Mutating a minibinder against a bacterial mechanosensitive channel protein

The target is a bacterial protein of the mechanosensitive ion channel family, possibly a single domain.

Target sequence: MNPKYGHEVAQAMEDRTEQRDAVIRKAVEETLHPAKIREVRVRESEDHYGDPIYRVDIVLGRDDEKLDTQKAINLWDAVMESLEREGFEVRFPIFTFMTPSEAENEAA

Starting binder: RPFFSEEQVAELAENMRNFSLEELLFLFANADRSGEEPLLAEVAAALRERGIDAEEHRDEVAPRARSYFRERLEARRQ

Computed backbone of the complex, before any changes:
């Protein structure tokens, strides 16, 4: 088997995944503006029924970052609509907000 | 780790009188699917104040929000 073909397919899949994650990050940032977002982490997962979901961890810019809860309830639709519009697989997102300190502690 | 804290749920509950019926129904379906039970309970209460027993009609309310994903998943399986 020629590794070159395997590498090119793997790279294309990684690029598509990076583009998908960027779409999700943009939707989160636009929805929560002006709250500062440090990082958005996306993982593919399943809910307890076995249905595919995205697990989306939103790392806020500061430990005391203010979050407008009225805006936050729009995240589900904003992310799903953005994924559909950009041609990515649409799955129900399950969100978690994290402070930067919380994100650093989990890395330990 | 819940998406909304108890304080955030209480804040949303205070403002639910200002939500449209459609907004409440979509929030109900999303909270149900995400497992946000304290939020779901408050939305259900807000809907009941408007004469809608969303918990009794869960099979109607939740499928509207989820039917889009079911159609997309089935299309991919084909």
């Amino acid at each position: 088997m020629n590794p070159k073909y395997g590498h090119e397919v793997a790279q294309a899949m990684e690029d598509r995944t990076e583009q998908r994650d960027a779409v999700i990050r943009k939707a989160v940032e636009e929805t929560l503006h002006p709250a500062k977002i440090r990082e958005v982490r996306v993982r593919e997962s399943e809910d307890h029924y076995g249905d595919p979901i995205y697990r989306v961890d939103i790392v806020l810019g500061r430990d005391d970052e203010k979050l407008d809860t009225q805006k936050a309830i729009n995240l589900w639709d904003a992310v799903m609509e953005s994924l559909e519009r950009e041609g990515f697989e649409v799955r129900f997102p399950i969100f978690t907000f994290m402070t930067p300190s919380e994100a650093e502690n989990e890395a330990a | 780790r819940p998406f909304f804290s108890e304080e955030q749920v209480a804040e949303l509950a205070e403002n639910m009188r200002n939500f449209s019926l459609e907004e409440l129904l979509f929030l109900f379906a999303n909270a149900d699917r995400s497992g946000e039970e304290p939020l779901l309970a408050e939305v259900a209460a807000a809907l009941r104040e408007r004469g809608i027993d969303a918990e009794e009609h869960r099979d109607e309310v939740a499928p509207r929000a989820r039917s889009y994903f079911r159609e997309r998943l089935e299309a991919r399986r084909q």

All structures here are models, and all binding effects are predicted from them, not measured.

What happens with tryptophan in place of the binder's Phe3, methionine in place of Ser34, aspartate in place of Leu39 and valine in place of Tyr68? Phe3 rests against target Leu75, Trp76, Phe95 and Phe97; the others contribute little contact. Computed binding goes down sharply. The mutant cannot be placed reliably, so no one mutation can be blamed.

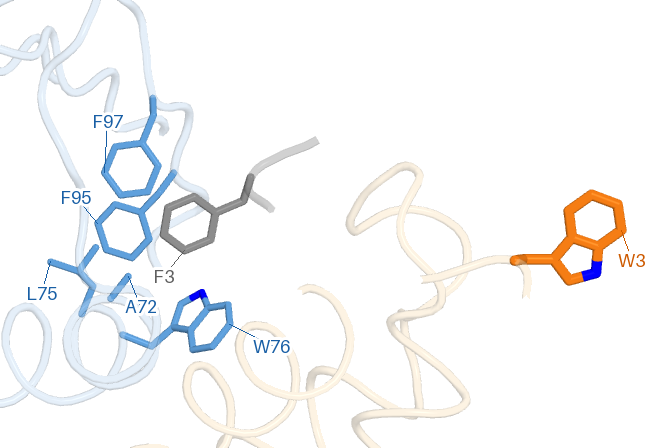
Tryptophan in place of Phe3, overlaid on the earlier pose near target Trp76 and Phe97, with the old side chain gray, the new orange and target residues blue. In every panel, a dashed line is a polar contact in that particular model; the text goes by what most predictions agree on, which may be fewer bonds.

What about tyrosine in place of Asn15, glutamate in place of Phe19, valine in place of Ala31 and tyrosine in place of Arg33? Phe19 covers target Gln70 and Ile73, while Arg33 pairs with target Asp47. This mutant comes out far behind in the prediction. Its placement is uncertain, but a charge may suit that isoleucine poorly.

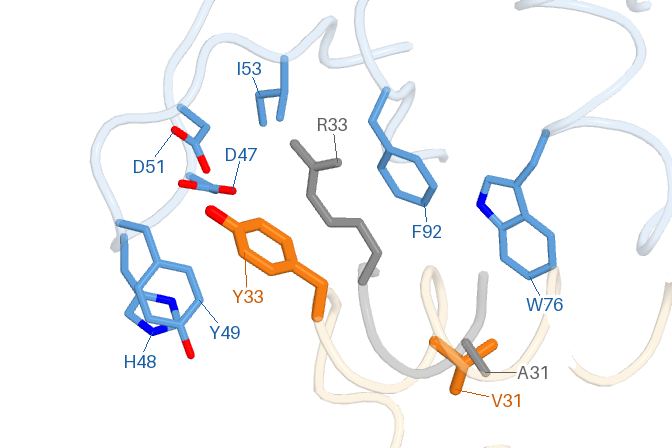
Tyrosine in place of Arg33 and valine in place of Ala31, overlaid near target Asp47, Trp76 and Phe92.

How does the binder fare with glutamate in place of Arg1, leucine in place of Gln8, glutamine in place of Arg33 and lysine in place of Phe69? Arg1 forms salt bridges with target Glu102 and Glu106, and Phe69 touches target Met80 and Val90. The combination is predicted to destabilize the complex greatly. Without a dependable structure, repulsion between acids is only a guess.

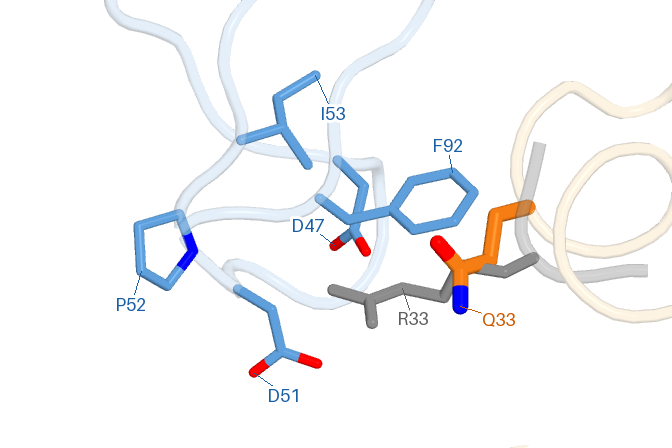
Glutamine in place of Arg33, overlaid near target Asp47 and Phe92.

What follows from tyrosine in place of both Arg1 and Phe3, leucine in place of Asn30 and valine in place of Leu39? Asn30 lies against target Trp76 and Phe92, sharing that tryptophan with Phe3. Computed binding falls steeply, and no trustworthy contacts explain why.

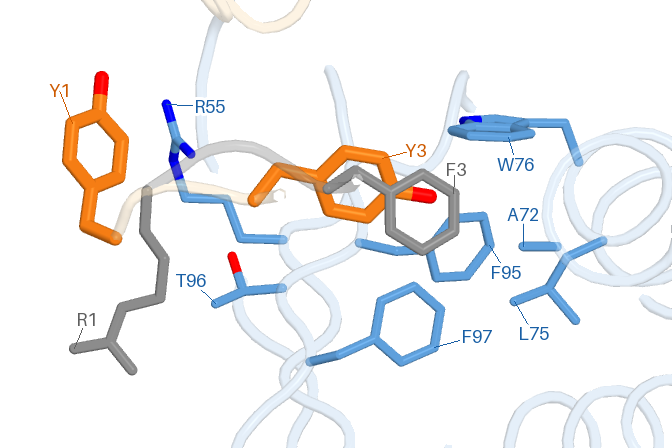
Tyrosine in place of Arg1 and Phe3, near target Trp76, Thr96 and Phe97.

What if we put tyrosine in place of both Arg1 and Arg76, arginine in place of Phe4 and phenylalanine in place of Gln8? Phe4 sits on target Ala72 and Ile73, and Gln8 on target Thr69. The prediction puts this mutant far behind. Its geometry is unresolved, though arginine may be a poor match for that nonpolar patch.

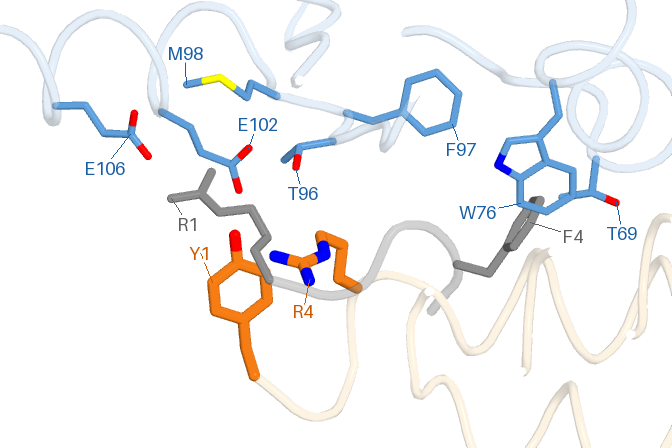
Arginine in place of Phe4 and tyrosine in place of Arg1, overlaid near target Thr69, Glu102 and Glu106.

And leucine in place of both Phe3 and Ala31, tryptophan in place of Phe4 and glutamine in place of Arg76? Only the two loop phenylalanines hold the target steadily. Computed binding drops a long way, with no clear placement. Perhaps shape matters in this loop as well as hydrophobicity.

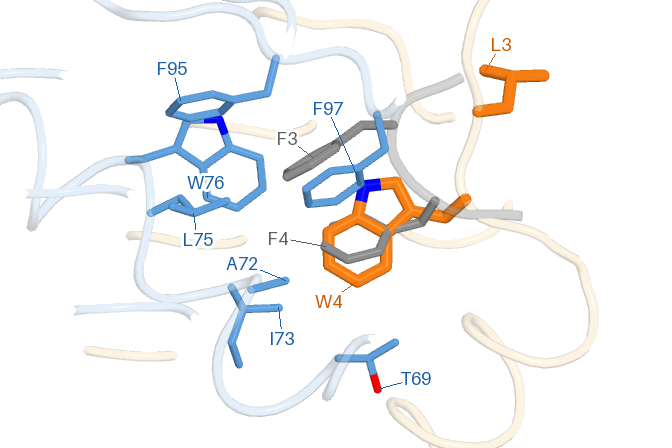
Leucine in place of Phe3 and tryptophan in place of Phe4, overlaid near target Ile73, Trp76 and Phe95.

What does glutamate in place of Asp59 do alone? This residue, in the binder's fourth helix, has no lasting target contact. Predicted binding is essentially unchanged, and the start remains the running best. Binder Asn15 settles against target Gln70, but the longer acid still finds no partner, which probably explains the tie.

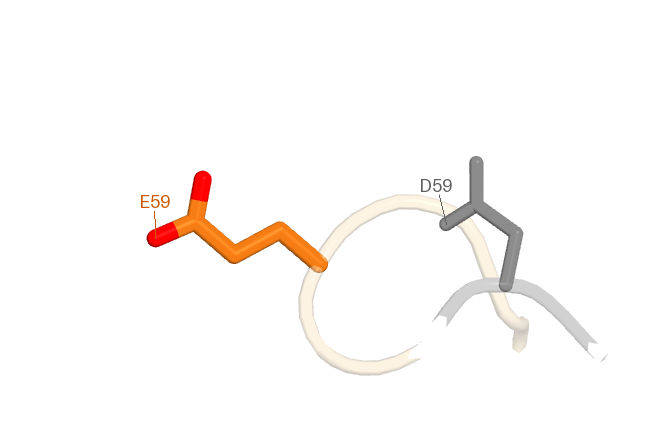
Glutamate in place of Asp59, with no target residue close enough to draw.

What comes of leucine in place of Phe3, lysine in place of Phe4, phenylalanine in place of Leu39 and alanine in place of Arg76? Again the old contacts belong to the loop rings, around target Ile73 and Trp76. The set is predicted to destabilize the complex severely. No reliable arrangement emerges, but losing both rings is a plausible cause.

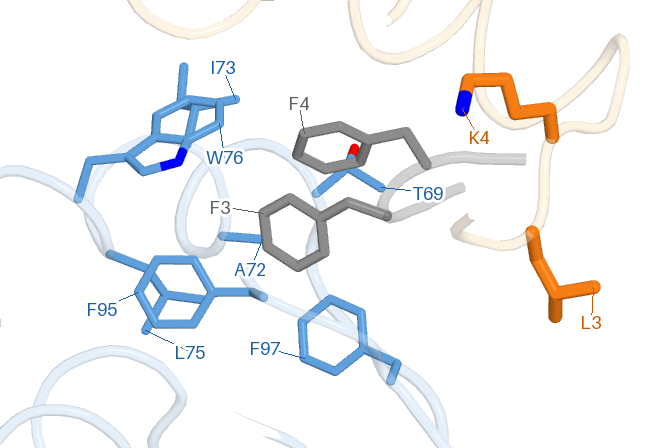
Leucine in place of Phe3 and lysine in place of Phe4, overlaid near target Ala72, Ile73 and Trp76.

How about tryptophan in place of Phe4, lysine in place of Leu12, asparagine in place of Leu39 and tyrosine in place of Phe69? Leu12, in the first helix, leans on target Thr69 and Ile73. Computed binding goes far down. The model is too uncertain to say why, although two nonpolar contact residues have become more polar.

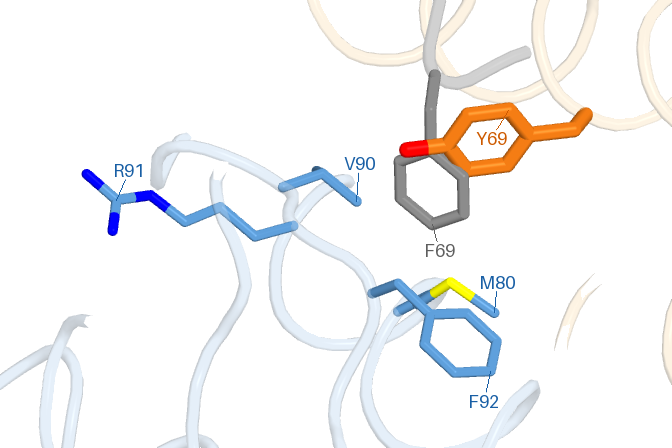
Tyrosine in place of Phe69, overlaid near target Met80 and Val90.

What does leucine in place of Ser34 do alone? This second-helix serine only grazes target Trp76 and Phe92. The mutant comes out far behind in the prediction, without a settled position. Here one mutation is responsible. Space may be tight, which would also fit the earlier mutant carrying methionine here.

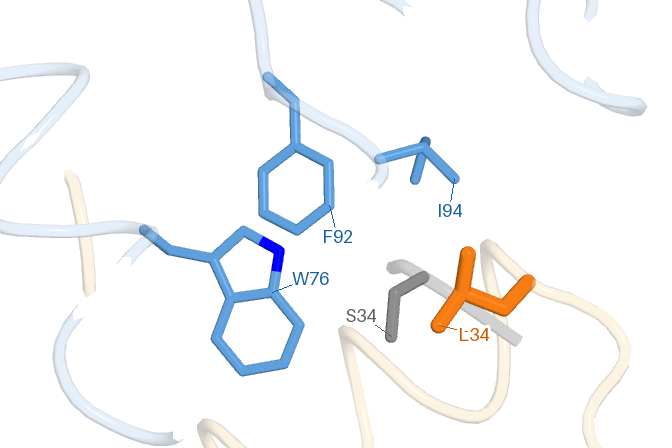
Leucine in place of Ser34, near target Trp76, Phe92 and Ile94.

Where do we land with leucine in place of Phe3, glutamate in place of both Gln8 and Ala31, and threonine in place of Arg72? Of these, only Phe3 and Gln8 engage the target. Computed binding goes down, though less drastically. The new contacts are too uncertain to supply a reason.

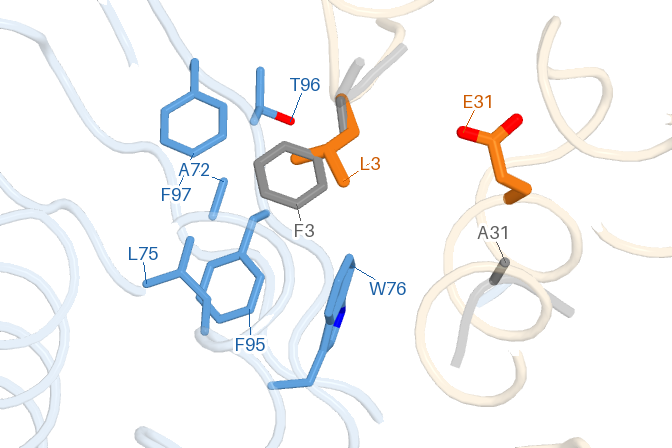
Leucine in place of Phe3 and glutamate in place of Ala31, near target Trp76 and Phe95.

What would you expect from methionine in place of Phe3, histidine in place of Glu11, glutamine in place of Leu12 and tryptophan in place of Leu73? Phe3 and Leu12 supply hydrophobic contacts, while Glu11 brushes target Thr69. These mutations are predicted to destabilize the complex strongly. Poorer packing is possible, but no firm structure confirms it.

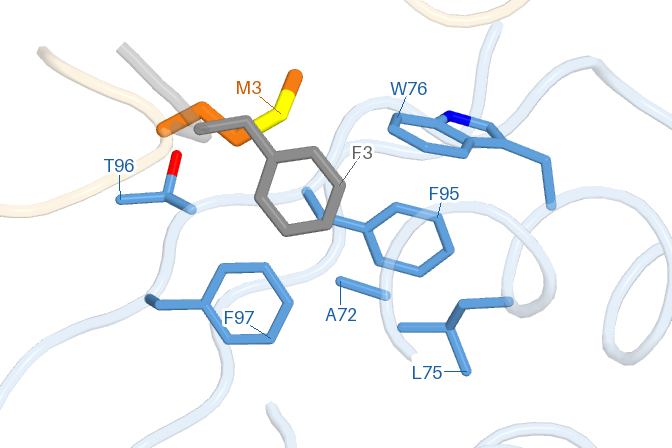
Methionine in place of Phe3, near target Leu75, Trp76 and Phe97.

What happens with glutamate in place of Arg33 alone? This second-helix arginine forms a salt bridge with target Asp47 and touches target Phe92. Computed binding goes up sharply, and the mutant becomes the running best.

Glu33 forms a salt bridge with target Arg55, hydrogen bonds to the side chain and backbone of target His48, and lies against target Asp47 and Ile94. Binder Phe26 and Ala29 gain contact with target Phe92, and binder Asn30 with target Ile94, while binder Leu12 leaves target Ile73. The acid probably suits the arginine and histidine here and helps seat the helix. An existing salt bridge, then, need not be the best pairing available.

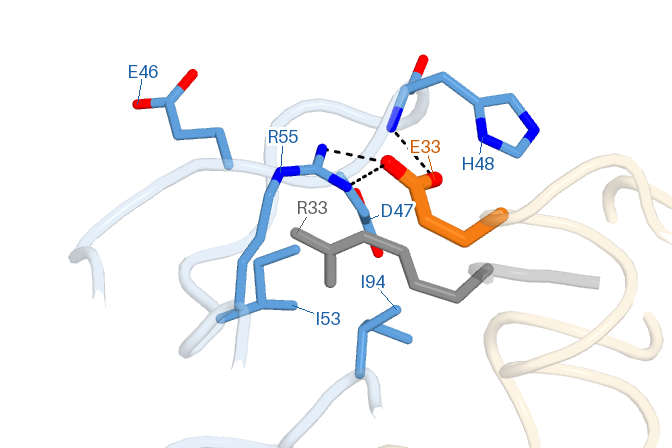
Glutamate in place of Arg33, near target Asp47, His48 and Arg55.

What about leucine in place of Phe26, histidine in place of Asn30, phenylalanine in place of Glu33 and glutamine in place of Arg72? In the running best, Phe26 touches target Trp76 and Phe92, Asn30 hydrogen bonds to the backbone of target Phe95, and Arg72 pairs with target Asp77. This mutant falls far behind in the prediction.

Leu26 keeps both neighbors and Phe33 still lies against the target, but the hydrogen bonds and salt bridges of positions 30, 33 and 72 vanish. Binder Asp32 also loses its bonds to target His48 and Tyr49. Packing apparently cannot replace this polar network, though the individual costs cannot be separated.

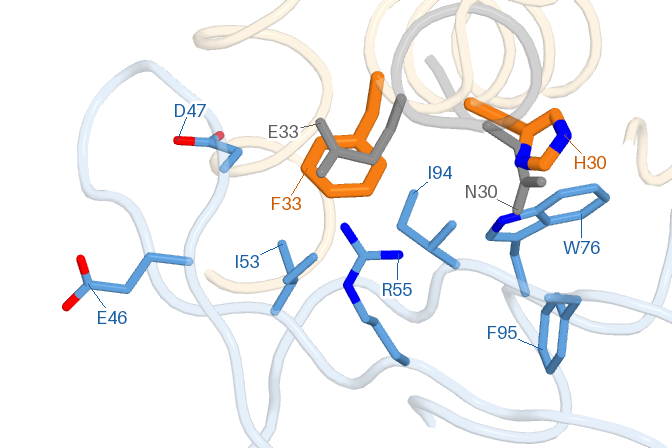
Phenylalanine in place of Glu33 and histidine in place of Asn30, near target Arg55, Trp76 and Phe95.

How does the binder fare with glutamate in place of Gln8, lysine in place of Asn15, aspartate in place of Phe26 and asparagine in place of Glu56? Gln8 meets target Thr69, Asn15 meets target Gln70, Phe26 has its two aromatic partners, and Glu56 has no steady partner. The combination is predicted to stabilize the complex, and all four mutations carry forward.

Glu8 and Asp26 keep their predecessors' contacts, while Lys15 only skims the target. Asp26 even sits near a like charge, target Asp77. The contacts do not explain this gain.

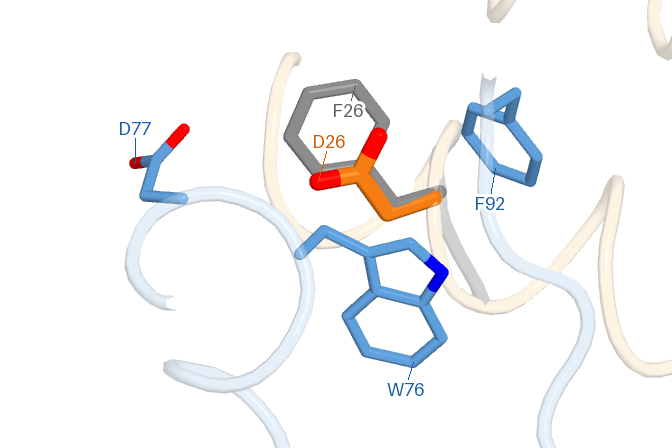
Aspartate in place of Phe26, near target Trp76, Asp77 and Phe92.

What follows from asparagine in place of Pro2, glutamine in place of Glu23, glutamate in place of Asp59 and arginine in place of Pro63? Pro2 has no regular contact, Glu23 touches target Ile73, and Asp59 and Pro63 now rest on target Tyr49. Computed binding goes up, giving a new running best.

Those contacts persist. Gln23 adds a hydrogen bond to target Asn74, Arg63 adds a salt bridge to target Asp51, and Asn2 just reaches target Phe97. The two polar links are the likeliest reason, but neither is tested alone.

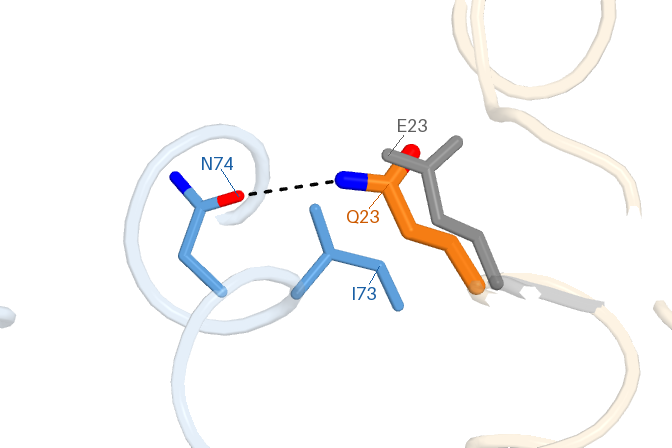
Glutamine in place of Glu23, near target Ile73 and Asn74.

This mutant is the best overall, far ahead of the start in the prediction and with a confidently modelled interface. Its new residues are Asn2, Glu8, Lys15, Gln23, Asp26, Glu33, Asn56, Glu59 and Arg63.

Final binder: RNFFSEEEVAELAEKMRNFSLEQLLDLFANADESGEEPLLAEVAAALRERGIDAENHREEVARRARSYFRERLEARRQ

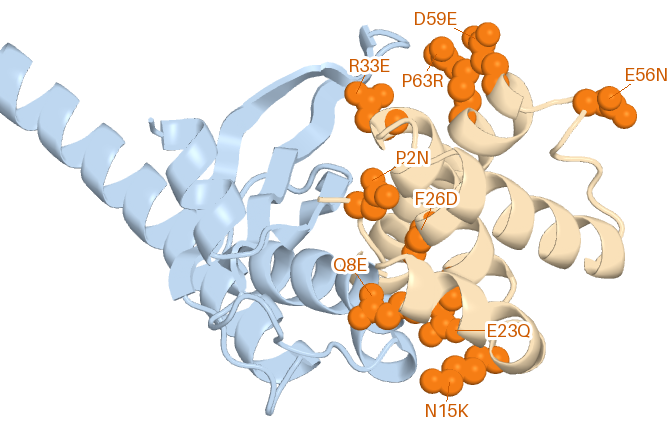
The final complex, with the target pale blue, the binder pale orange and side chains that differ from the start as orange spheres.

So what does this target want? The predictions most clearly favor glutamate at binder position 33, facing target His48 and Arg55, with binder Asn30 and Asp32 hydrogen bonding alongside. They appear to favor phenylalanine at binder positions 3, 4 and 69, covering the nonpolar surface around target Ala72, Trp76, Met80 and Phe95, although those positions change only in combinations. On similarly shared evidence, they favor an amide at binder position 23 and arginines at 63 and 72, opposite target Asn74, Asp51 and Asp77 respectively. They disfavor a bulky replacement for binder Ser34, and combinations that put charges at binder positions 4, 12, 19 or 69 or strip the polar bonds around binder Glu33.